Client: How does a binder grip a site where a few hydrophobic side chains lie among so many charges? The target is small ubiquitin-related modifier (SUMO), and the binder is a nanobody.

Target: MSNVYILHSLISPFFTLLLLFQEGVKTENDHINLKVAGQDGSVVQFKIKRHTPLSKLMKAYCERQGLSIRQIRFRFDGQPINETDTPAQLEMEDEDTIDVFQQQTGGFC

Starting nanobody: QVQLVESGGGLVQAGGSLRLSCAASGIIFSDADFGWYRQAPGKERELVAGIYISDDIEYYADSVKGRFTISRDNAKNTVYLQMNSLKPEDTAVYYCAADEEGSTKYKYWGQGTQVTVSS

Folding the sequences together gives this model.
């Protein structure tokens, strides 16, 4: 008796639905690794869930680096990261890089 | 009075696994940040892994990435370090450290648990 019979019966439409329920409980992409690159050449690596707001990662980065979040800006693919953005919403992949820039001091003239 | 108690250390062969536990008391666990540090004889203490409980964000040293996993059990106020594919260079005293807020320094430290990996 081989596993071939079990696999064949397991691809029925109803088994496929049951397998999707089990796969829905198991999220293989629960965390991704992101690099946060500072202008000083520093890189800090973090693991974050794909649906966690990136504002939480930015706060963790500031705490680790001893920075104020209002003194810096974060960009991904050249675009600003908003407080409610998630890795999933921005379609981030594993090992993607977030760039950190200093907030311009001096403000408006 | 915050107390951090590490356990789960011991002697293990290279390629083996251990799970360290850090039981925390006297701290608001849901708001805490935890780090695992290690110190080998004659070396500086180094950060191994950390977790921000409220943010569910993890970080790892490059030397343990892919081999070590930090996790928590909020009901037991306990943080774990699952150490797989252990190497002799992982031999050290492992310390749990914690802080209650977004501080850049950990205020509270455990006494440590020895991990020895034989070849």
């Amino acid at each position: 008796m081989s596993n071939v019979y079990i696999l064949h019966s397991l691809i029925s439409p109803f088994f496929t639905l049951l397998l999707l329920f089990q796969e829905g409980v198991k999220t293989e992409n629960d965390h991704i690794n992101l690099k946060v690159a500072g202008q000083d050449g520093s890189v800090v690596q973090f693991k974050i869930k794909r649906h966690t707001p990136l504002s939480k990662l930015m706060k963790a980065y500031c705490e680790r680096q001893g920075l104020s979040i209002r003194q810096i800006r974060f960009r991904f693919d050249g675009q600003p990261i908003n407080e409610t953005d998630t890795p999933a919403q921005l379609e981030m992949e594993d090992e993607d890089t977030i760039d950190v820039f200093q907030q311009q001091t001096g403000g408006f003239c | 009075q915050v107390q951090l108690v590490e356990s789960g250390g011991g002697l293990v062969q290279a390629g083996g696994s251990l799970r360290l536990s850090c039981a925390a008391s006297g701290i608001i666990f849901s708001d805490a940040d935890f780090g695992w540090y290690r110190q080998a004889p004659g070396k500086e203490r180094e950060l191994v892994a950390g977790i921000y409980i409220s943010d569910d964000i993890e970080y790892y040293a490059d030397s343990v990435k892919g081999r070590f996993t930090i996790s928590r059990d909020n009901a037991k106020n306990t943080v774990y370090l699952q150490m797989n594919s252990l190497k002799p260079e992982d031999t050290a005293v492992y310390y749990c450290a914690a802080d209650e807020e977004g501080s850049t320094k950990y205020k509270y430290w455990g006494q440590g648990t020895q991990v020895t990996v034989s070849s």

Consultant: It has to cover the greasy patch while accommodating the charged groups around it. Here a strand carrying the target's Phe46, Lys47 and Ile48 lies beside a helix carrying Lys56, Ala60, Glu63 and Arg64. All structures and binding effects here are computed, not measured. Nanobody numbering is sequential, and each variant is compared with the reference, the best design so far.

Client: If we make Asp56Asn in CDR2, do we lose affinity?

Consultant: Yes, predicted affinity falls. Asp56 forms a salt bridge with the target's Lys49. Asparagine keeps the shape but drops the charge, a plausible cause, though the variant has no reliable pose to confirm it.

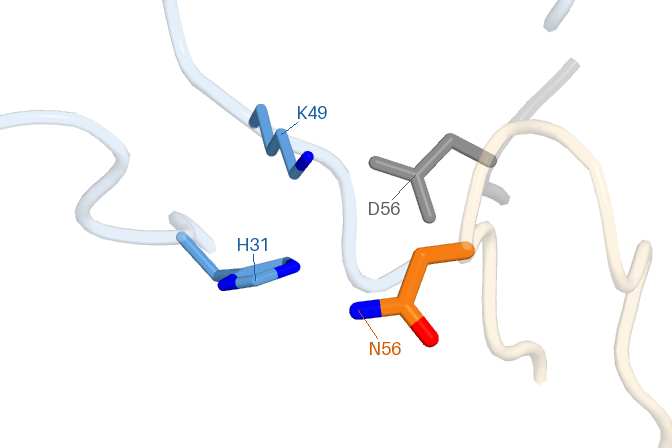
Asp56Asn near the target's His31 and Lys49, with the old side chain gray, the new one orange and target residues blue. Here and below, any dashes link polar atoms that lie close in one sampled model; the text counts only contacts that most of the models share.

Client: Is the effect of Tyr59Lys + Gly102Ala positive, negative or null?

Consultant: Strongly negative, by prediction. Tyr59 in CDR2 rests against the target's Phe46 and Arg64, while Gly102 in CDR3 has no steady contact. The new placement is uncertain, but lysine would remove a ring and bring positive charge near arginine.

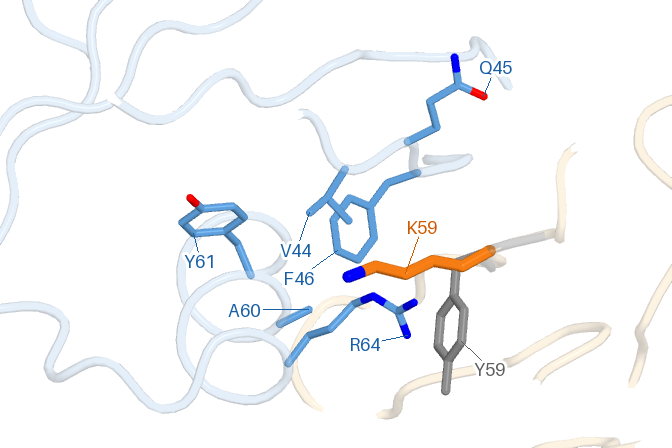
Tyr59Lys, overlaid on the earlier pose, near the target's Phe46, Ala60 and Arg64.

Client: Is Asp55Leu + Tyr59Phe predicted to strengthen or weaken binding?

Consultant: To weaken it greatly. CDR2's Asp55 lies against the target's Lys56, and leucine removes that charge complement. Phenylalanine keeps Tyr59's ring without its hydroxyl. No dependable pose emerges, and either loss could matter.

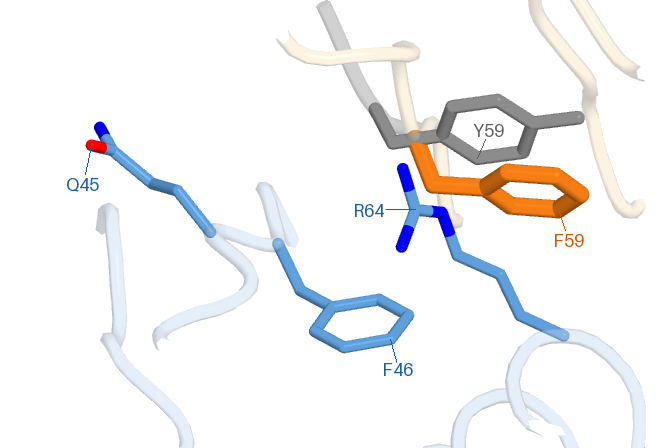
Tyr59Phe beside the target's Gln45, Phe46 and Arg64.

Client: Does Asp33Glu in CDR1 cost us affinity?

Consultant: No, the predicted gain is large, and this becomes the reference. Asp33 sits near the target's like-charged Glu63. Glutamate does too, but also forms a salt bridge with Arg64, presumably through its extra reach. New hydrogen bonds join the binder's Tyr52 to Glu63, Asp56 to His31, and Tyr60's backbone to Gln45's. Asp56 gives up its Lys49 bridge, so that pairing appears dispensable here, and Ile57 leaves the target's Leu57.

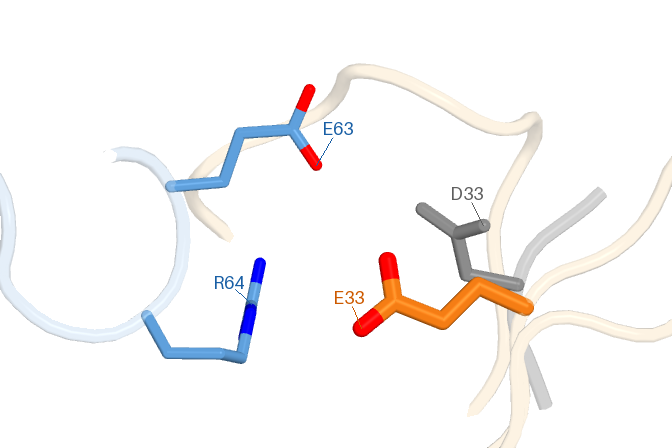
Asp33Glu with the target's Glu63 and Arg64.

Client: Is Ile57Pro in CDR2 positive, negative or null?

Consultant: Sharply negative in the prediction. Ile57 nestles against the target's Phe46, Ile48 and Lys56. Proline has less reach and constrains the backbone beside Glu58, which pairs with the target's strand. That is an inference, since the variant cannot be placed reliably.

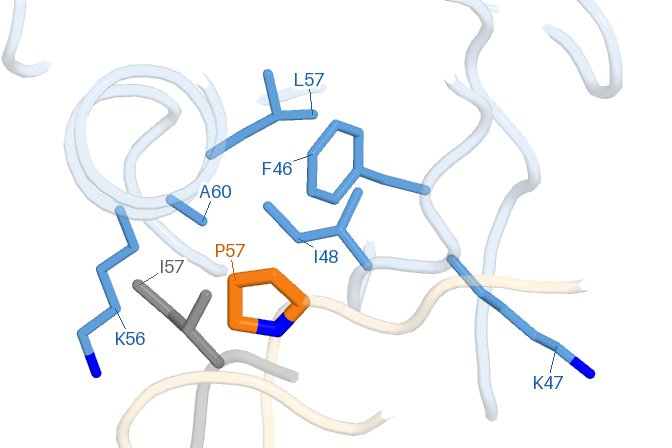
Ile57Pro near the target's Phe46, Ile48 and Lys56.

Client: Should Glu58Lys + Tyr59Gln strengthen or weaken binding?

Consultant: The pair is predicted to weaken it severely. Glu58 lies along the target's Lys47, with their backbones hydrogen-bonded. Lysine would put like charges together, while glutamine removes the ring against Phe46. The docking is too uncertain to apportion blame.

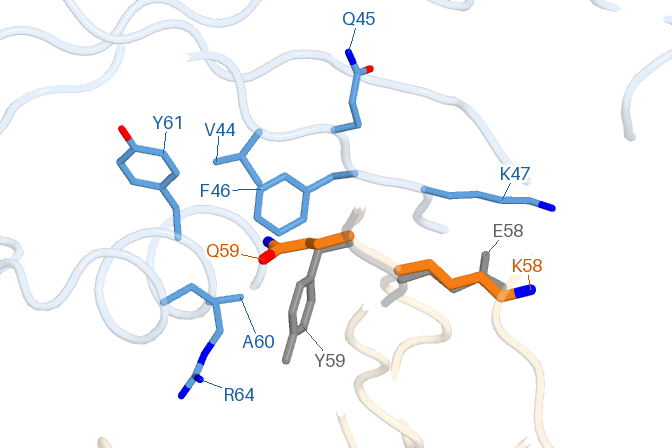
Glu58Lys + Tyr59Gln, overlaid on the earlier pose, near the target's Phe46, Lys47 and Arg64.

Client: If we make Tyr52His + Ile57Val in CDR2, do we lose affinity?

Consultant: Yes, modelled affinity drops. Histidine still touches the target's Ala60 but lacks Tyr52's hydrogen bond to Glu63. Valine, one carbon shorter, keeps Phe46 and Ile48 but loses Lys56. Either change may contribute.

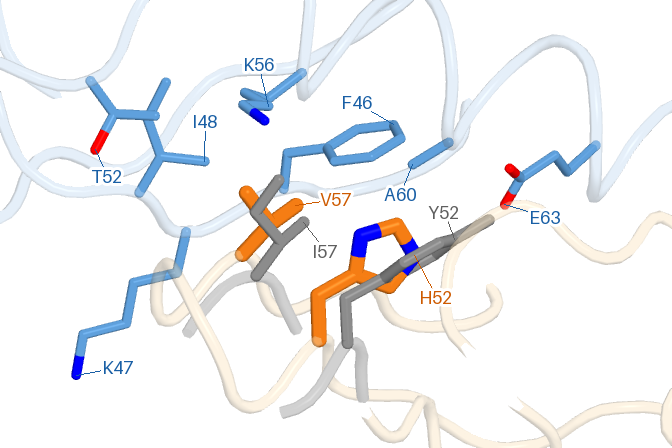
Tyr52His + Ile57Val near the target's Phe46, Ile48, Lys56, Ala60 and Glu63.

Client: Is the effect of Tyr52Arg + Tyr59Thr positive, negative or null?

Consultant: Predicted to be heavily negative. The binder loses the rings that meet the target's Ala60 and Phe46. Threonine is probably too short to substitute, and arginine adds charge to a lysine-bearing helix face, but no trustworthy pose tests either idea.

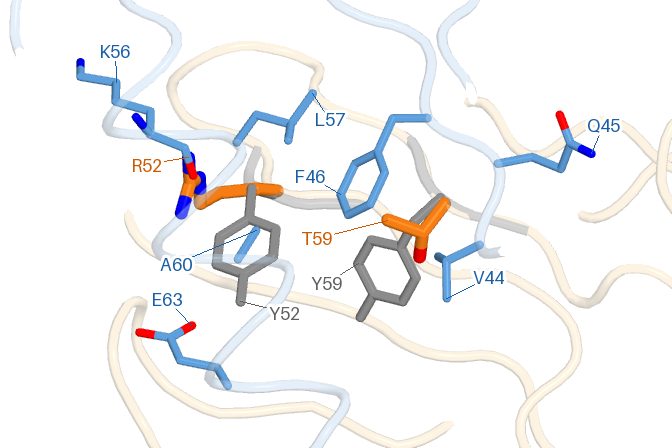
Tyr52Arg + Tyr59Thr, overlaid on the earlier pose, near the target's Phe46, Ala60 and Glu63.

Client: Is Tyr59Gly + Thr104Glu expected to tighten or loosen binding?

Consultant: To loosen it a great deal. Glycine leaves no side chain for the target's Phe46 and Arg64. Thr104 in CDR3 lies against the target's Glu63, where another acid might be repelled. The resulting geometry is unresolved.

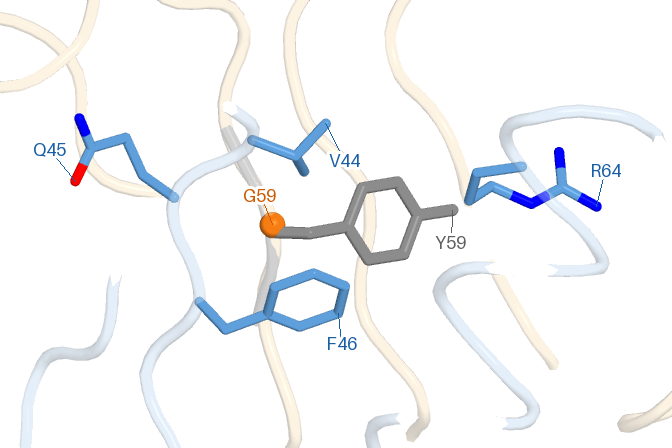
Tyr59Gly, overlaid on the earlier pose, near the target's Phe46 and Arg64.

Client: With Glu58Ala + Ser103Tyr, do we lose affinity?

Consultant: Yes, predicted affinity falls steeply. Alanine keeps the backbone bond to the target's Lys47 but loses the packing. In CDR3, Ser103's backbone bond to Arg64 gives way to tyrosine lying on the target's Lys59 and Ala60. The binder's Tyr52 and Asp62 also lose hydrogen bonds to Glu63 and Gln45, so the bulky ring may unsettle the fit.

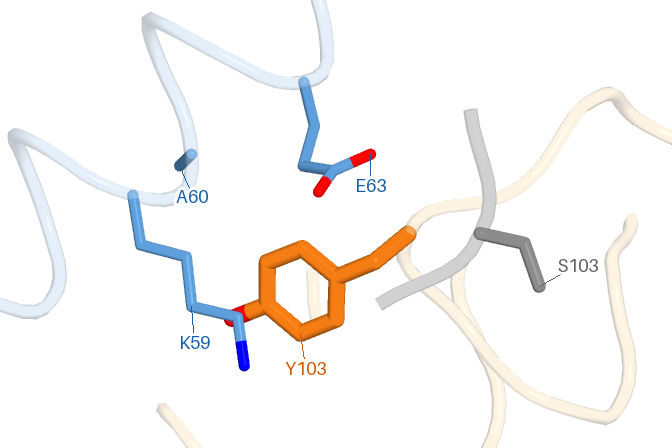
Ser103Tyr by the target's Lys59, Ala60 and Glu63.

Client: Is Lys105Glu + Tyr106Phe in CDR3 positive, negative or null?

Consultant: Positive, by prediction, and both swaps join the reference. Lys105 has no steady contact, whereas glutamate grazes the target's Arg64. Phenylalanine lies against Arg64 as tyrosine does, and the binder's Thr104 gains a backbone hydrogen bond to it. A more negative loop may suit that arginine, though neither swap is isolated.

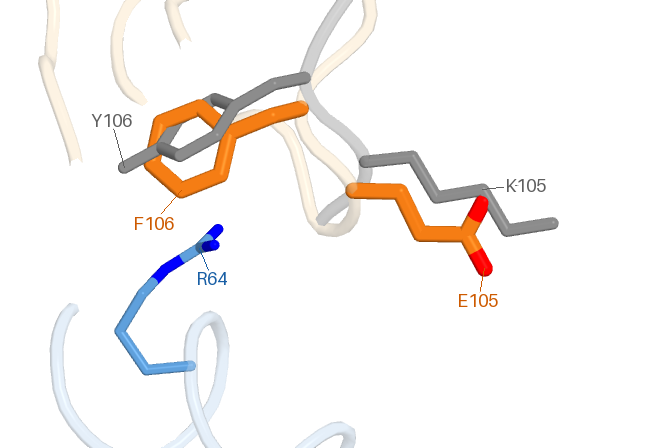
Lys105Glu + Tyr106Phe with the target's Arg64.

Client: Is Glu58Tyr + Thr104Asn predicted to strengthen or weaken binding?

Consultant: Neither; predicted binding stays about the same, so the reference stands. Tyrosine keeps Glu58's contacts with the target's Lys47 and also reaches His31. Asparagine retains the backbone bond to Arg64. Backbone bonds can survive a change of side chain, which may explain the tolerance.

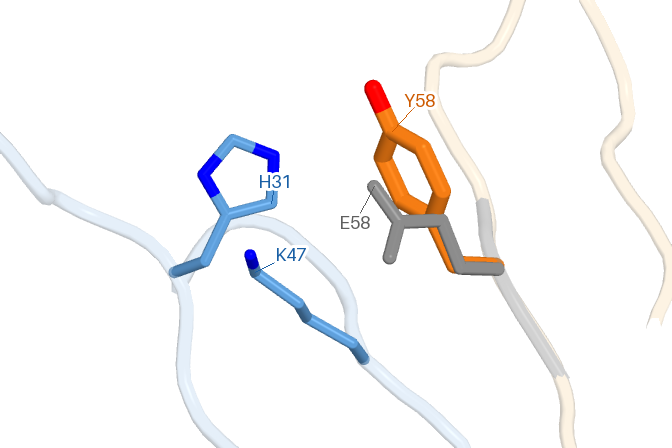
Glu58Tyr beside the target's His31 and Lys47.

Client: If we make Gly102Ile + Phe106Arg, do we lose affinity?

Consultant: No, predicted affinity is roughly kept, and the reference stays. Gly102 only brushes the target's Glu63, Phe106 lies on Arg64, and neither replacement makes steady contact. Thr104's bond to Arg64 disappears, but the binder's Asp99 gains a salt bridge there, perhaps compensating.

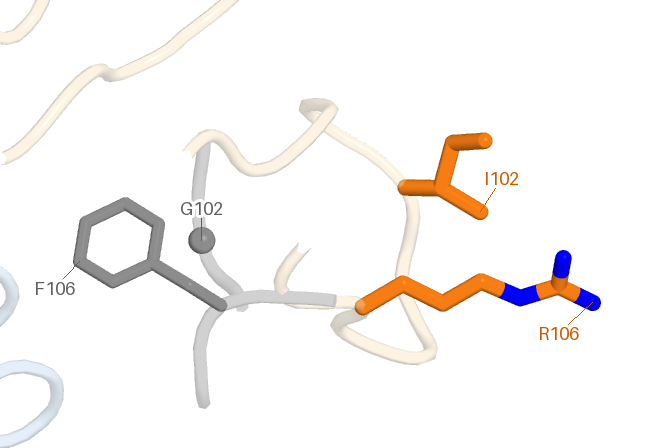
Gly102Ile + Phe106Arg, with the old binder overlaid on the new pose and no target residue near enough to draw.

Client: Is the effect of Tyr52Ile + Thr104Pro positive, negative or null?

Consultant: Positive in the model, making this the reference. Isoleucine only skims the target's Ala60 and loses the Glu63 hydrogen bond, and the binder's Asp62 loses its bond to Gln45. Proline keeps the backbone bond to Arg64. The contacts don't explain the gain, though proline might stiffen CDR3 in a useful shape.

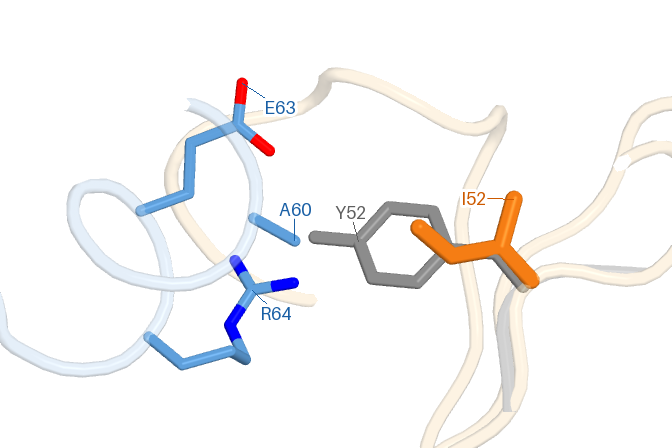
Tyr52Ile near the target's Ala60, Glu63 and Arg64.

Client: Should Glu58Arg + Phe106Val strengthen or weaken binding?

Consultant: It is predicted to weaken it drastically. Arginine would replace Glu58's acid with a positive charge beside the target's Lys47, and valine removes the ring on Arg64. Since Phe106Arg is tolerated in another pair, I suspect the charge, but the pose is too doubtful to say.

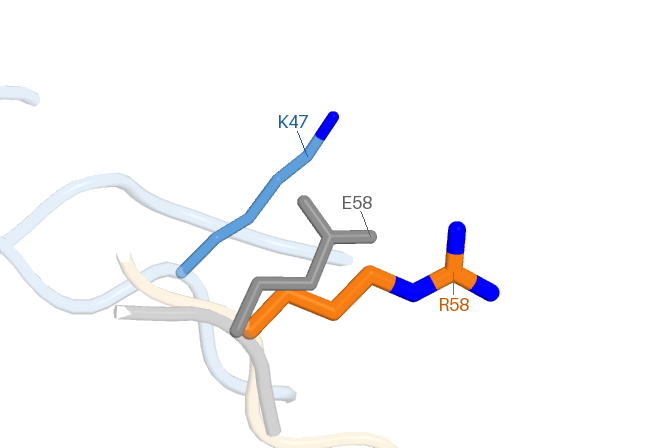
Glu58Arg beside the target's Lys47.

Client: If we make Tyr59Arg + Ser103Asp, do we lose affinity?

Consultant: Yes, the predicted loss is large. Arginine keeps Tyr59's contacts with the target's Phe46 and Arg64, adding Val44 and a hydrogen bond to Ala60's backbone. Aspartate keeps Ser103's backbone bond to Arg64 and adds one to Glu63. The added contacts don't account for the loss, but each new charge sits near a like charge, which may outweigh them.

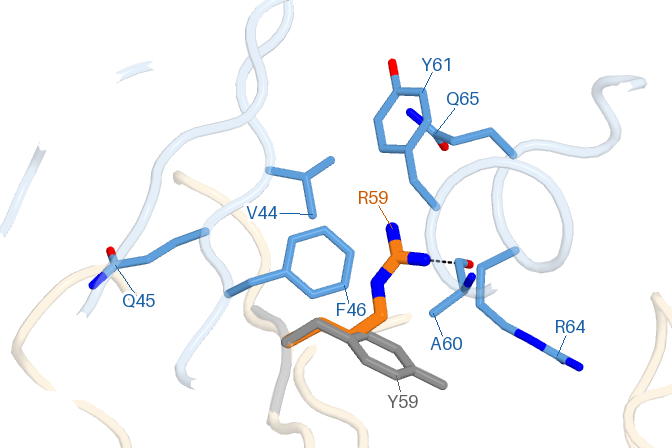
Tyr59Arg near the target's Val44, Phe46, Ala60 and Arg64.

Client: Which design comes out best?

Consultant: The one carrying Asp33Glu + Tyr52Ile + Thr104Pro + Lys105Glu + Tyr106Phe. It is predicted to bind far better than the start, with a confidently modelled interface.

Final nanobody: QVQLVESGGGLVQAGGSLRLSCAASGIIFSDAEFGWYRQAPGKERELVAGIIISDDIEYYADSVKGRFTISRDNAKNTVYLQMNSLKPEDTAVYYCAADEEGSPEFKYWGQGTQVTVSS

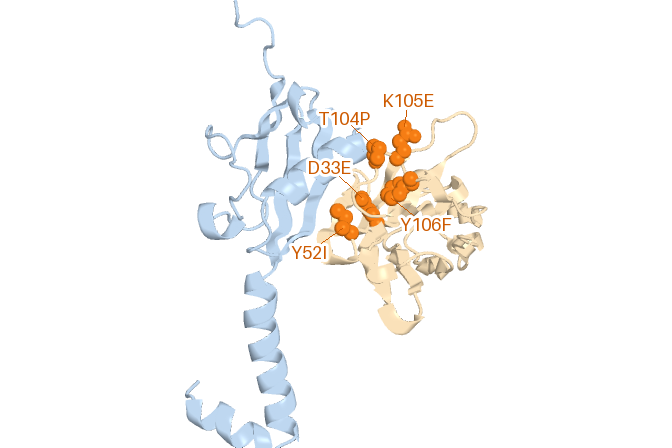
The final complex, with the target pale blue, the binder pale orange and side chains that differ from the start as orange spheres.

Client: So what does this target want from a binder?

Consultant: The predictions favor a CDR2 region that pairs with the target's strand, through the backbones of Glu58 and Tyr60, and covers the hydrophobic patch with Ile57 and Tyr59. Every variant replacing Tyr59 fares far worse, though each includes a second swap. They also favor surrounding the target's Arg64 with a long acid at binder position 33, the clearest single gain, plus packing from Phe106 and backbone bonds from Ser103 and Pro104.

Keep the binder's acids at 55, which pairs with the target's Lys56 in the final design, and at 56. Positions 52 and 104 allow some variety. Avoid proline at 57 and, more tentatively because the evidence comes from paired swaps, positive charge at 58 or 59 and bulk or an acid at 103.